User: The target is a DUF3892 domain-containing protein from Clostridium, possibly just one domain of it.

Target sequence: MKNVYDYGIYAVRYDGNDKNNLIQSTKVCFIKDNNVSMPVEFSRDFLIADIEDGNKYYTMYKNNNKWERREIVSIEYIKGNPYVKIRLDGIEGDDLGELPNY

Starting 79-residue minibinder: QDPLVSLRFEVPDEDITRELQLKDKDGNPFILHIKYKAKLNELTVSYISDDSTDDNLAGTITITTTYDPDEGAYDIDVN

The predicted pose of the binder on its target:
């Protein structure tokens, strides 16, 4: 099913007990007609599933009270394991760049 | 206290993304965005309006989801 929305991740909580720096949860908005939704918390597994369903995800940063989309978020498989990445660099671990932690 | 909308989402065997066009208590339109992942049995509900920013969303509309395992369904209350 093709989606009609873009999605933005604006904050991330990493699991401090995981050596691969895996996401625990993210704060996500959907974007329609230049409006940004109320944020919702997505689990790591929900996020991966939704990206793999073909939904378009970006990192989003708030600058001067306006949201800016930056990096495209993708899933990279390394040794058969999925990772949430803004760079497809082959490095094991999730990487959402410089998003604030919450 | 009576919600603006009460919805019953019967859990399907497939992933769902759905939107509903609704109005708040002042008659202002908003869109309820529902997303479900069947493999995870996880439901997310959010909304967007013409004035959708973090500061403007606080305390305006509250979404509560409750899972009923006996019925295999979520109750979604929008207030």
């Amino acid at each position: 099913m093709k989606n009609v929305y873009d999605y933005g991740i604006y904050a991330v909580r990493y699991d401090g007990n995981d050596k691969n720096n895996l996401i625990q949860s993210t704060k996500v908005c959907f974007i329609k007609d230049n409006n940004v939704s109320m944020p919702v918390e997505f689990s790591r597994d929900f996020l991966i599933a939704d990206i793999e369903d073909g939904n378009k995800y970006y990192t989003m940063y708030k600058n001067n009270n306006k949201w800016e989309r930056r990096e495209i978020v993708s899933i990279e498989y390394i040794k058969g394991n999925p990772y949430v990445k803004i760079r497809l660099d082959g490095i094991e671990g999730d990487d959402l760049g410089e998003l604030p932690n919450y | 206290q009576d919600p603006l909308v009460s919805l019953r989402f019967e859990v399907p065997d497939e992933d769902i993304t759905r939107e509903l066009q609704l109005k708040d208590k002042d008659g202002n339109p908003f869109i309820l965005h529902i997303k479900y992942k069947a493999k995870l049995n996880e439901l997310t509900v959010s909304y967007i309006s013409d004035d959708s920013t973090d500061d403007n969303l606080a305390g305006t509309i509250t979404i509560t989801t409750t899972y009923d395992p006996d019925e295999g369904a979520y109750d979604i209350d929008v207030n």

Where does it sit?

Model: The binder's fourth strand pairs with the target backbone at M38. Its side chains cover the target's aromatic Y5, Y7 and F30 and reach a helix bearing F46, D50 and D53. All structures and outcomes here are computed predictions, not measurements. Each step is compared with the baseline, the best design so far.

User: Start with E42Q and D54A. Binder E42, on strand 4, hydrogen-bonds to target S43 and rests on F46, while loop residue D54 grazes target K62 and W67. Is the variant expected to keep, gain or lose binding?

Model: Likely to keep it, so the baseline stays. Q42 retains only F46, and A54 settles against target K66 and W67. Neither acid seems essential.

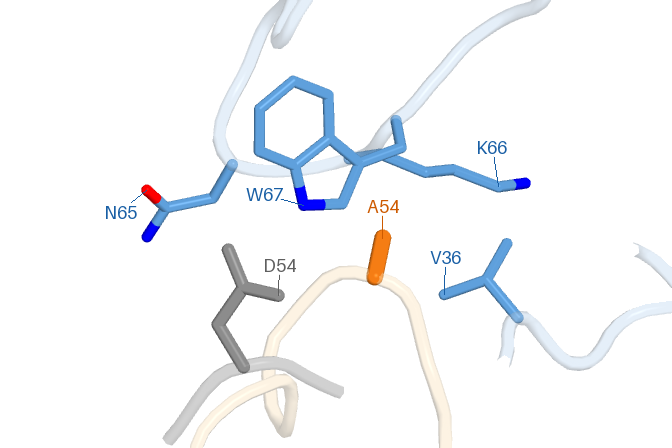
D54A near target K66 and W67, with the old binder overlaid on the new pose, the old side chain gray, the new orange and target residues blue. Dashes in these pictures mark polar contacts in a single prediction; the text follows the consensus of the predictions, so the two can differ.

User: What's the predicted verdict on K35F with I48L? K35, on strand 3, hydrogen-bonds to target Y7, lies against F46 and forms a salt bridge with D50. I48, on strand 4, covers target N35, V36 and S37.

Model: Unfavorable: much weaker predicted binding, with no reliable pose. Phenylalanine cannot supply lysine's polar bonds, but leucine's different branching could also be responsible.

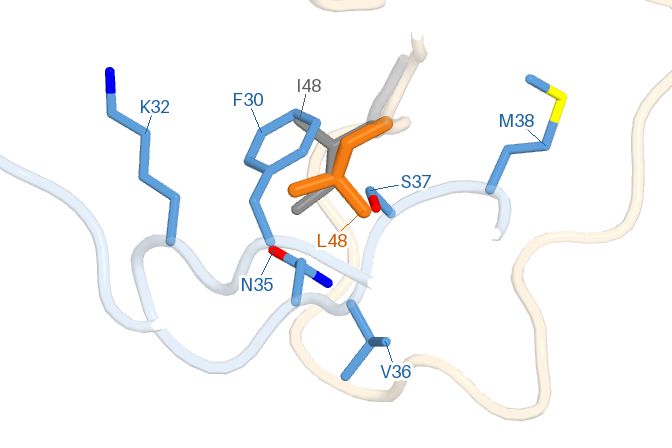
I48L overlaid on the earlier pose, near target N35, V36 and S37.

User: H33, on strand 3, touches target Y5 and F30 and hydrogen-bonds to Y7. Is H33I predicted to outperform the baseline?

Model: Yes, and it becomes the baseline. I33 gives up the hydrogen bond but keeps Y5 and F30. A nonpolar side chain that favors strands probably suits these rings better.

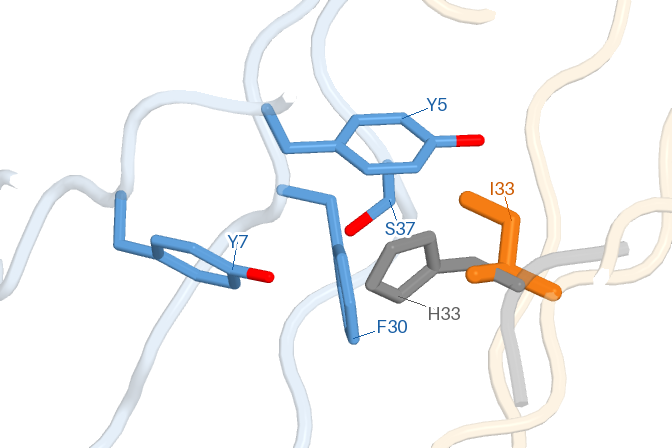
H33I beside target Y5, Y7 and F30.

User: With I33 on those rings and D54 now against target W67, is I33L with D54E expected to retain less affinity?

Model: No, about the same, and neither is adopted. L33 touches both rings plus target Y7, and E54 stays on W67. Position 33 apparently accepts either hydrophobic shape.

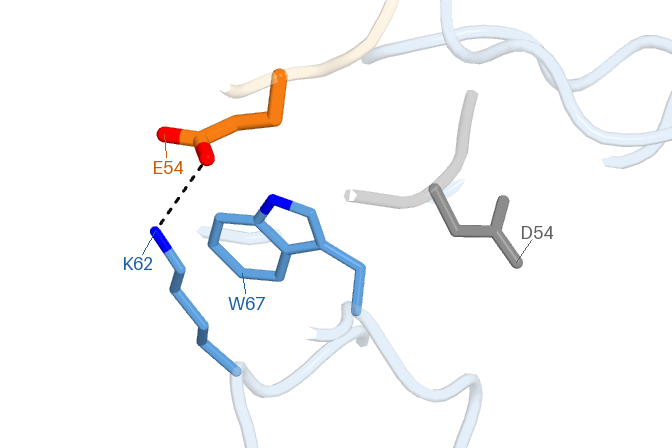
D54E near target K62 and W67, with the old binder overlaid on the new pose.

User: T17, on strand 2, leans on target Y5, and loop residue T53 brushes target V36. How would T17L with T53G fare?

Model: Likely better, and both enter the baseline. L17 offers Y5 a larger nonpolar surface, while the G53 backbone hydrogen-bonds to target V36 and W67, perhaps through glycine's flexibility. Either could explain the gain.

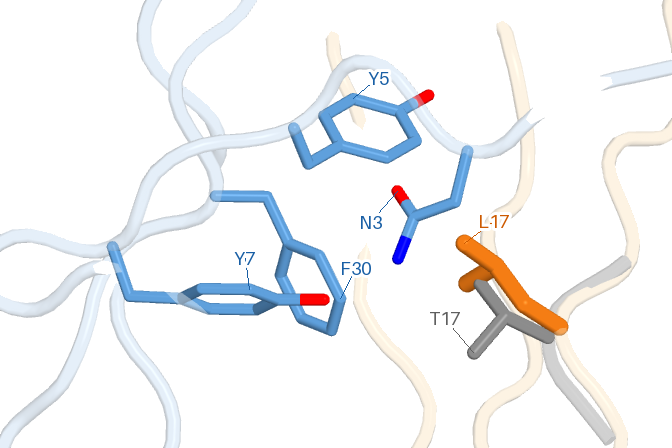
T17L near target Y5, Y7 and F30.

User: K35 now touches target F30 as well as Y7, F46 and D50, and I48 rests on target N35 and S37. Should K35Q with I48A keep, gain or lose binding?

Model: Likely to lose it heavily, as no dependable pose emerges. Glutamine removes a charge and alanine removes packing surface, and their effects cannot be separated.

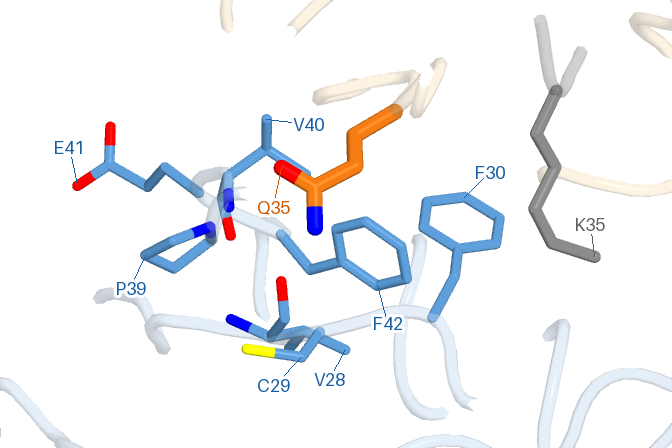
K35Q overlaid on the earlier pose, near target F30, V40 and F42.

User: What's the verdict on K37N with S52N? K37, on strand 3, lies over target F46 and A49 and pairs with D50 and D53. Loop residue S52 hydrogen-bonds to the target's V36 backbone and touches S37 and M38.

Model: Indifferent: no real predicted change, so the baseline holds. N37 keeps only F46, and N52 just skims V36. The lost salt bridges and hydrogen bond seem dispensable.

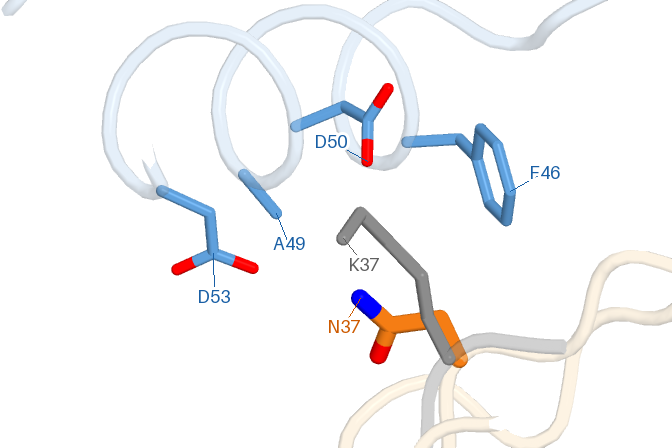
K37N facing target F46, D50 and D53.

User: S46, on strand 4, touches target F30 and V40 and hydrogen-bonds to S37 and the M38 backbone. Binder D50, in a loop, has no lasting contact. Does S46G with D50E outperform the baseline?

Model: No, it is predicted to underperform. G46 loses both hydrogen bonds and most packing, while E50 stays clear of the target. Losing serine's hydroxyl is the likelier cause, though it isn't isolated.

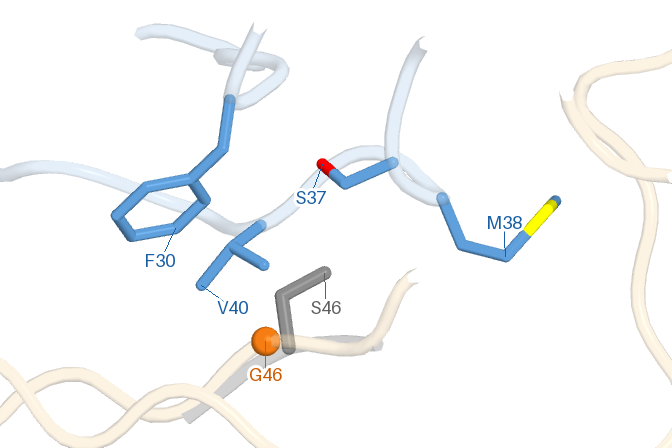
S46G near target F30, S37, M38 and V40.

User: L17 sits on target Y5, and T44, on strand 4, on target F42 and F46. Does L17A with T44W retain less affinity?

Model: Yes, less is predicted. A17 lets go of Y5, while W44 adds target V40 and E41. The lost packing may outweigh the new, or tryptophan may fit awkwardly.

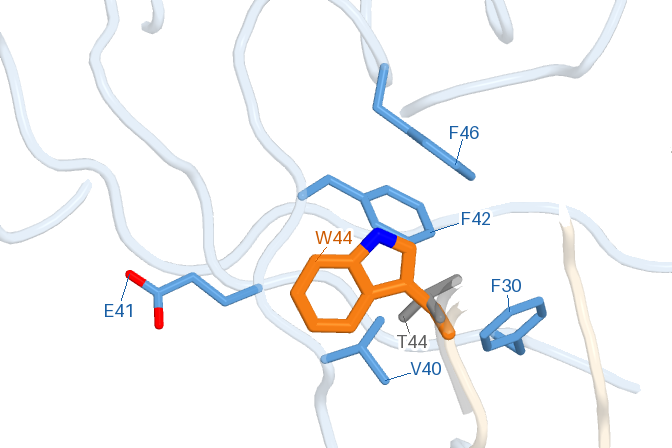
T44W near target V40, E41, F42 and F46.

User: E19, on strand 2, packs against and hydrogen-bonds to target Y5, and forms a salt bridge with K32. How would E19R fare?

Model: Likely far worse. R19 loses these contacts and touches only target V4. Reversing the charge plausibly turns attraction to K32 into repulsion.

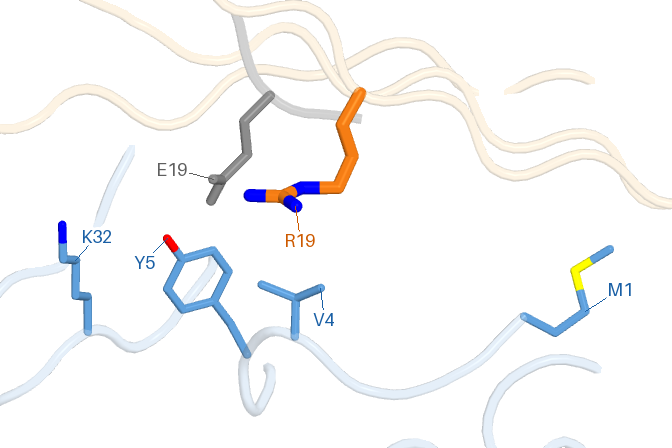
E19R near target V4, Y5 and K32.

User: K37 spans target F46, A49, D50 and D53. Y47, on strand 4, touches target M38 and pairs with its backbone. Is K37I with Y47F expected to keep, gain or lose binding?

Model: Likely to keep it, leaving the baseline unchanged. I37 packs against the helix without salt bridges, and F47 preserves both M38 interactions, which evidently need no hydroxyl.

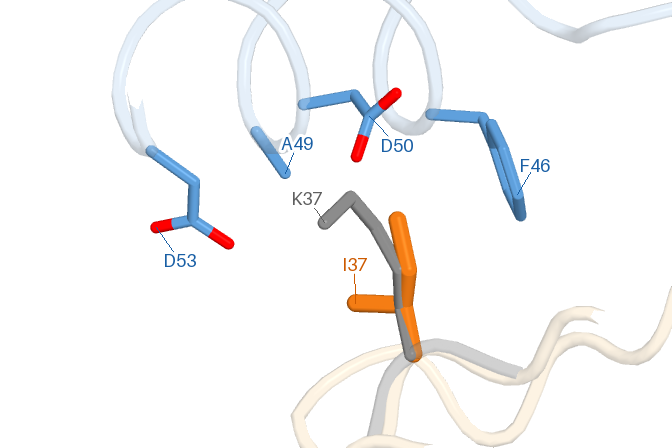
K37I facing target F46, A49, D50 and D53.

User: Loop residue D15 sits near the like-charged target D53, and I33 covers target Y5 and F30. What's the verdict on D15Q with I33Q?

Model: Unfavorable: much weaker predicted binding. Q15 gains a hydrogen bond to D53, but Q33 keeps only F30, and binder L17 and E19 also lose Y5. A polar residue at 33 probably disrupts this cluster, although D15Q may contribute.

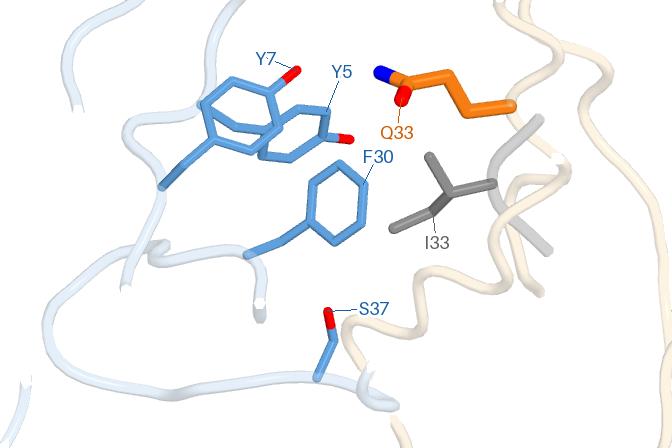
I33Q beside target Y5, Y7 and F30.

User: E19 holds target Y5 and K32, and K37 lies along the target helix. Does E19D with K37Y outperform the baseline?

Model: No, it is predicted to fall far short, without a trustworthy pose. Aspartate may be too short, or tyrosine too bulky.

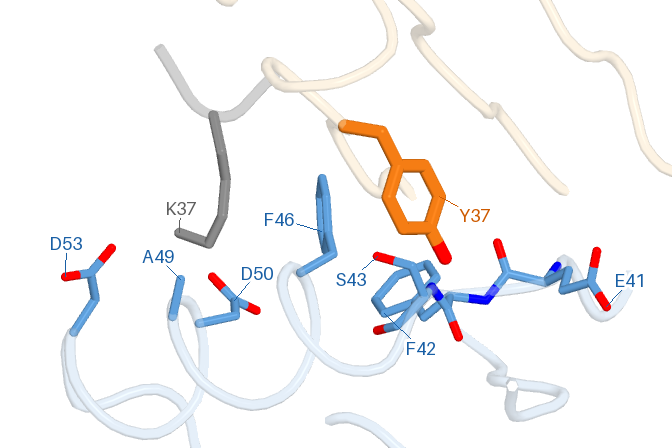
K37Y overlaid on the earlier pose, near target F46, D50 and D53.

User: Loop residues L57 and T60 make no consistent target contact in the baseline. Does L57M with T60P retain less affinity?

Model: No, the prediction is about level, so neither is kept. M57 reaches target Y10, P39 and W67, and P60 stays away. The contacts don't explain why nothing is gained.

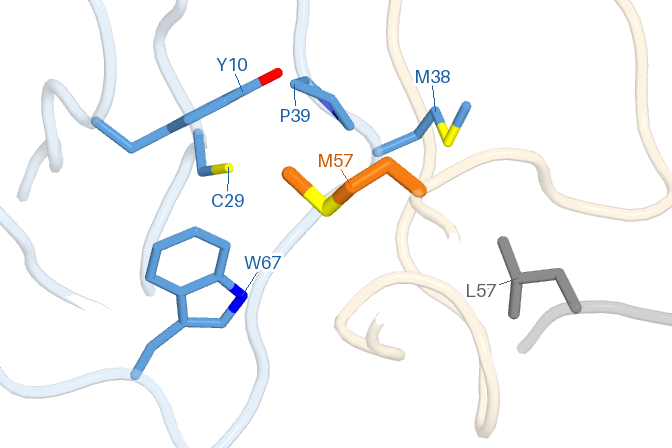
L57M near target Y10, P39 and W67, with the old binder overlaid on the new pose.

User: K35 engages target Y7, F30, F46 and D50, and I48 target N35 and S37. How would K35D with I48N fare?

Model: Likely far worse, with no credible pose. D35 would bring an acid toward target D50, and N48 makes a nonpolar contact polar. These positions have only changed together, so either or both may be essential.

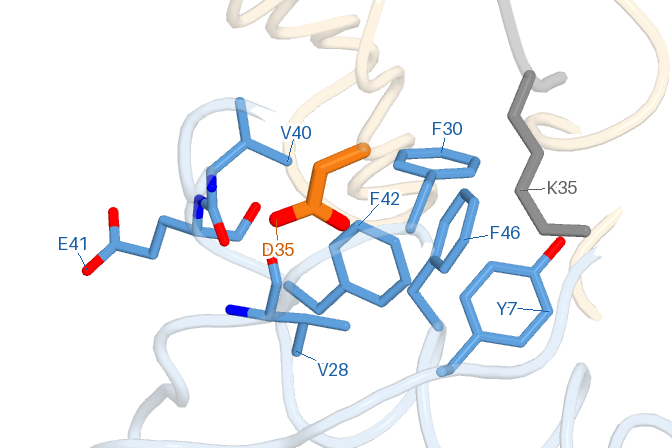
K35D overlaid on the earlier pose, near target Y7, F30 and F46.

User: D54 has no persistent target contact in this baseline. Is D54P expected to keep, gain or lose binding?

Model: Likely to keep it, and the baseline stands. P54 nestles against target C29 and W67, but binder G53 loses its backbone bond to V36, among other losses that may offset this.

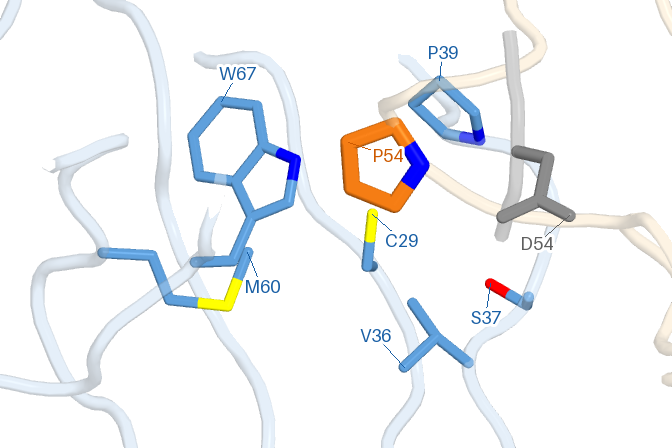
D54P near target C29 and W67, with the old binder overlaid on the new pose.

User: What's the verdict on T44K with D54P, given T44 on target F42 and F46, and D54 free?

Model: Favorable: stronger predicted binding, and both join the baseline. K44 keeps both rings, adds target V40 and hydrogen-bonds to the E41 backbone. P54 touches target Y10, C29 and W67. Since D54P alone is neutral, lysine's long stem and polar tip probably provide the gain, possibly with proline's help.

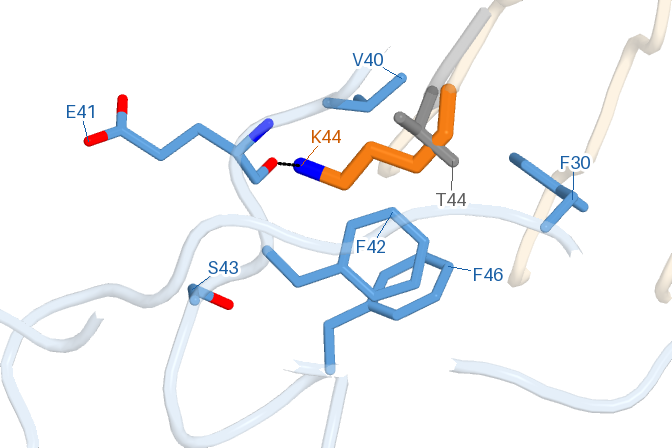
T44K near target V40, E41, F42 and F46.

User: E19 still bonds to target Y5 and K32. Does E19D alone outperform the baseline?

Model: No, it is predicted to do far worse, with no convincing pose. Aspartate keeps the charge but is one carbon shorter, so reach appears to matter too. This could also account for the E19D and K37Y result.

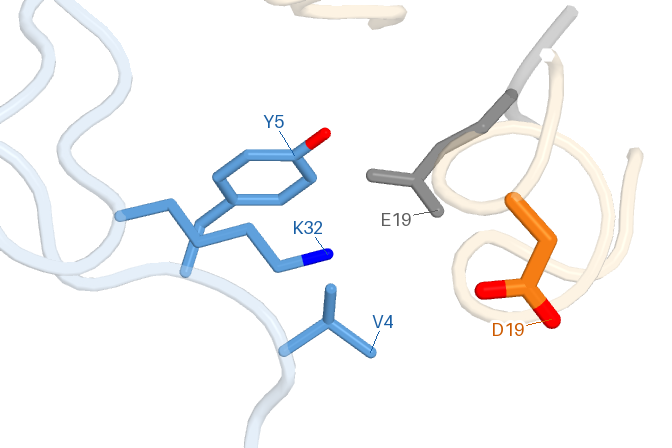
E19D overlaid on the earlier pose, near target V4, Y5 and K32.

User: Which design is best overall, and what does this target want?

Model: The best carries T17L, H33I, T44K, T53G and D54P, and is predicted to bind far better than the start, with a confidently modelled interface.

Final sequence: QDPLVSLRFEVPDEDILRELQLKDKDGNPFILIIKYKAKLNELKVSYISDDSGPDNLAGTITITTTYDPDEGAYDIDVN

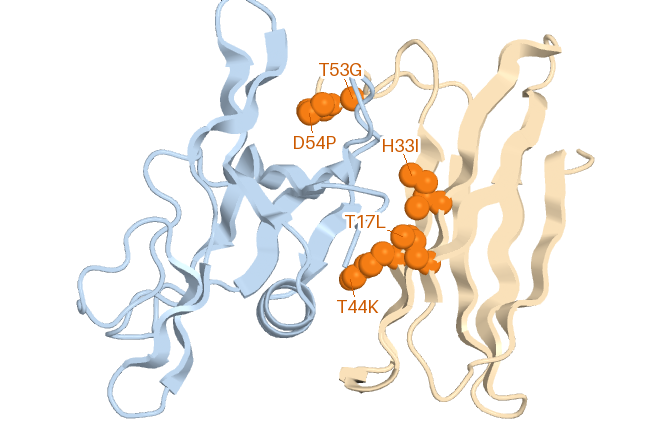
The final complex, with the target pale blue, the binder pale orange and side chains that differ from the start as orange spheres.

The predictions favor glutamate at binder position 19, bridging target Y5 and K32, with isoleucine or leucine at 33 and probably leucine at 17 on the aromatic patch. They favor keeping K35 and I48, whose separate roles remain unresolved. Along strand 4, they favor lysine at 44 over target F42 and F46, probably serine at 46, and an aromatic residue at 47 with its backbone paired to target M38. Glycine at 53 and proline at 54 suit the loop near target W67, though neither shows a benefit alone.

Positions 37, 42, 52 and 57 look more forgiving. The predictions argue against shortening or reversing the charge of E19 and against replacing K35 and I48 together. Less certainly, they disfavor glutamine at 33, glycine at 46, and alanine at 17 combined with tryptophan at 44.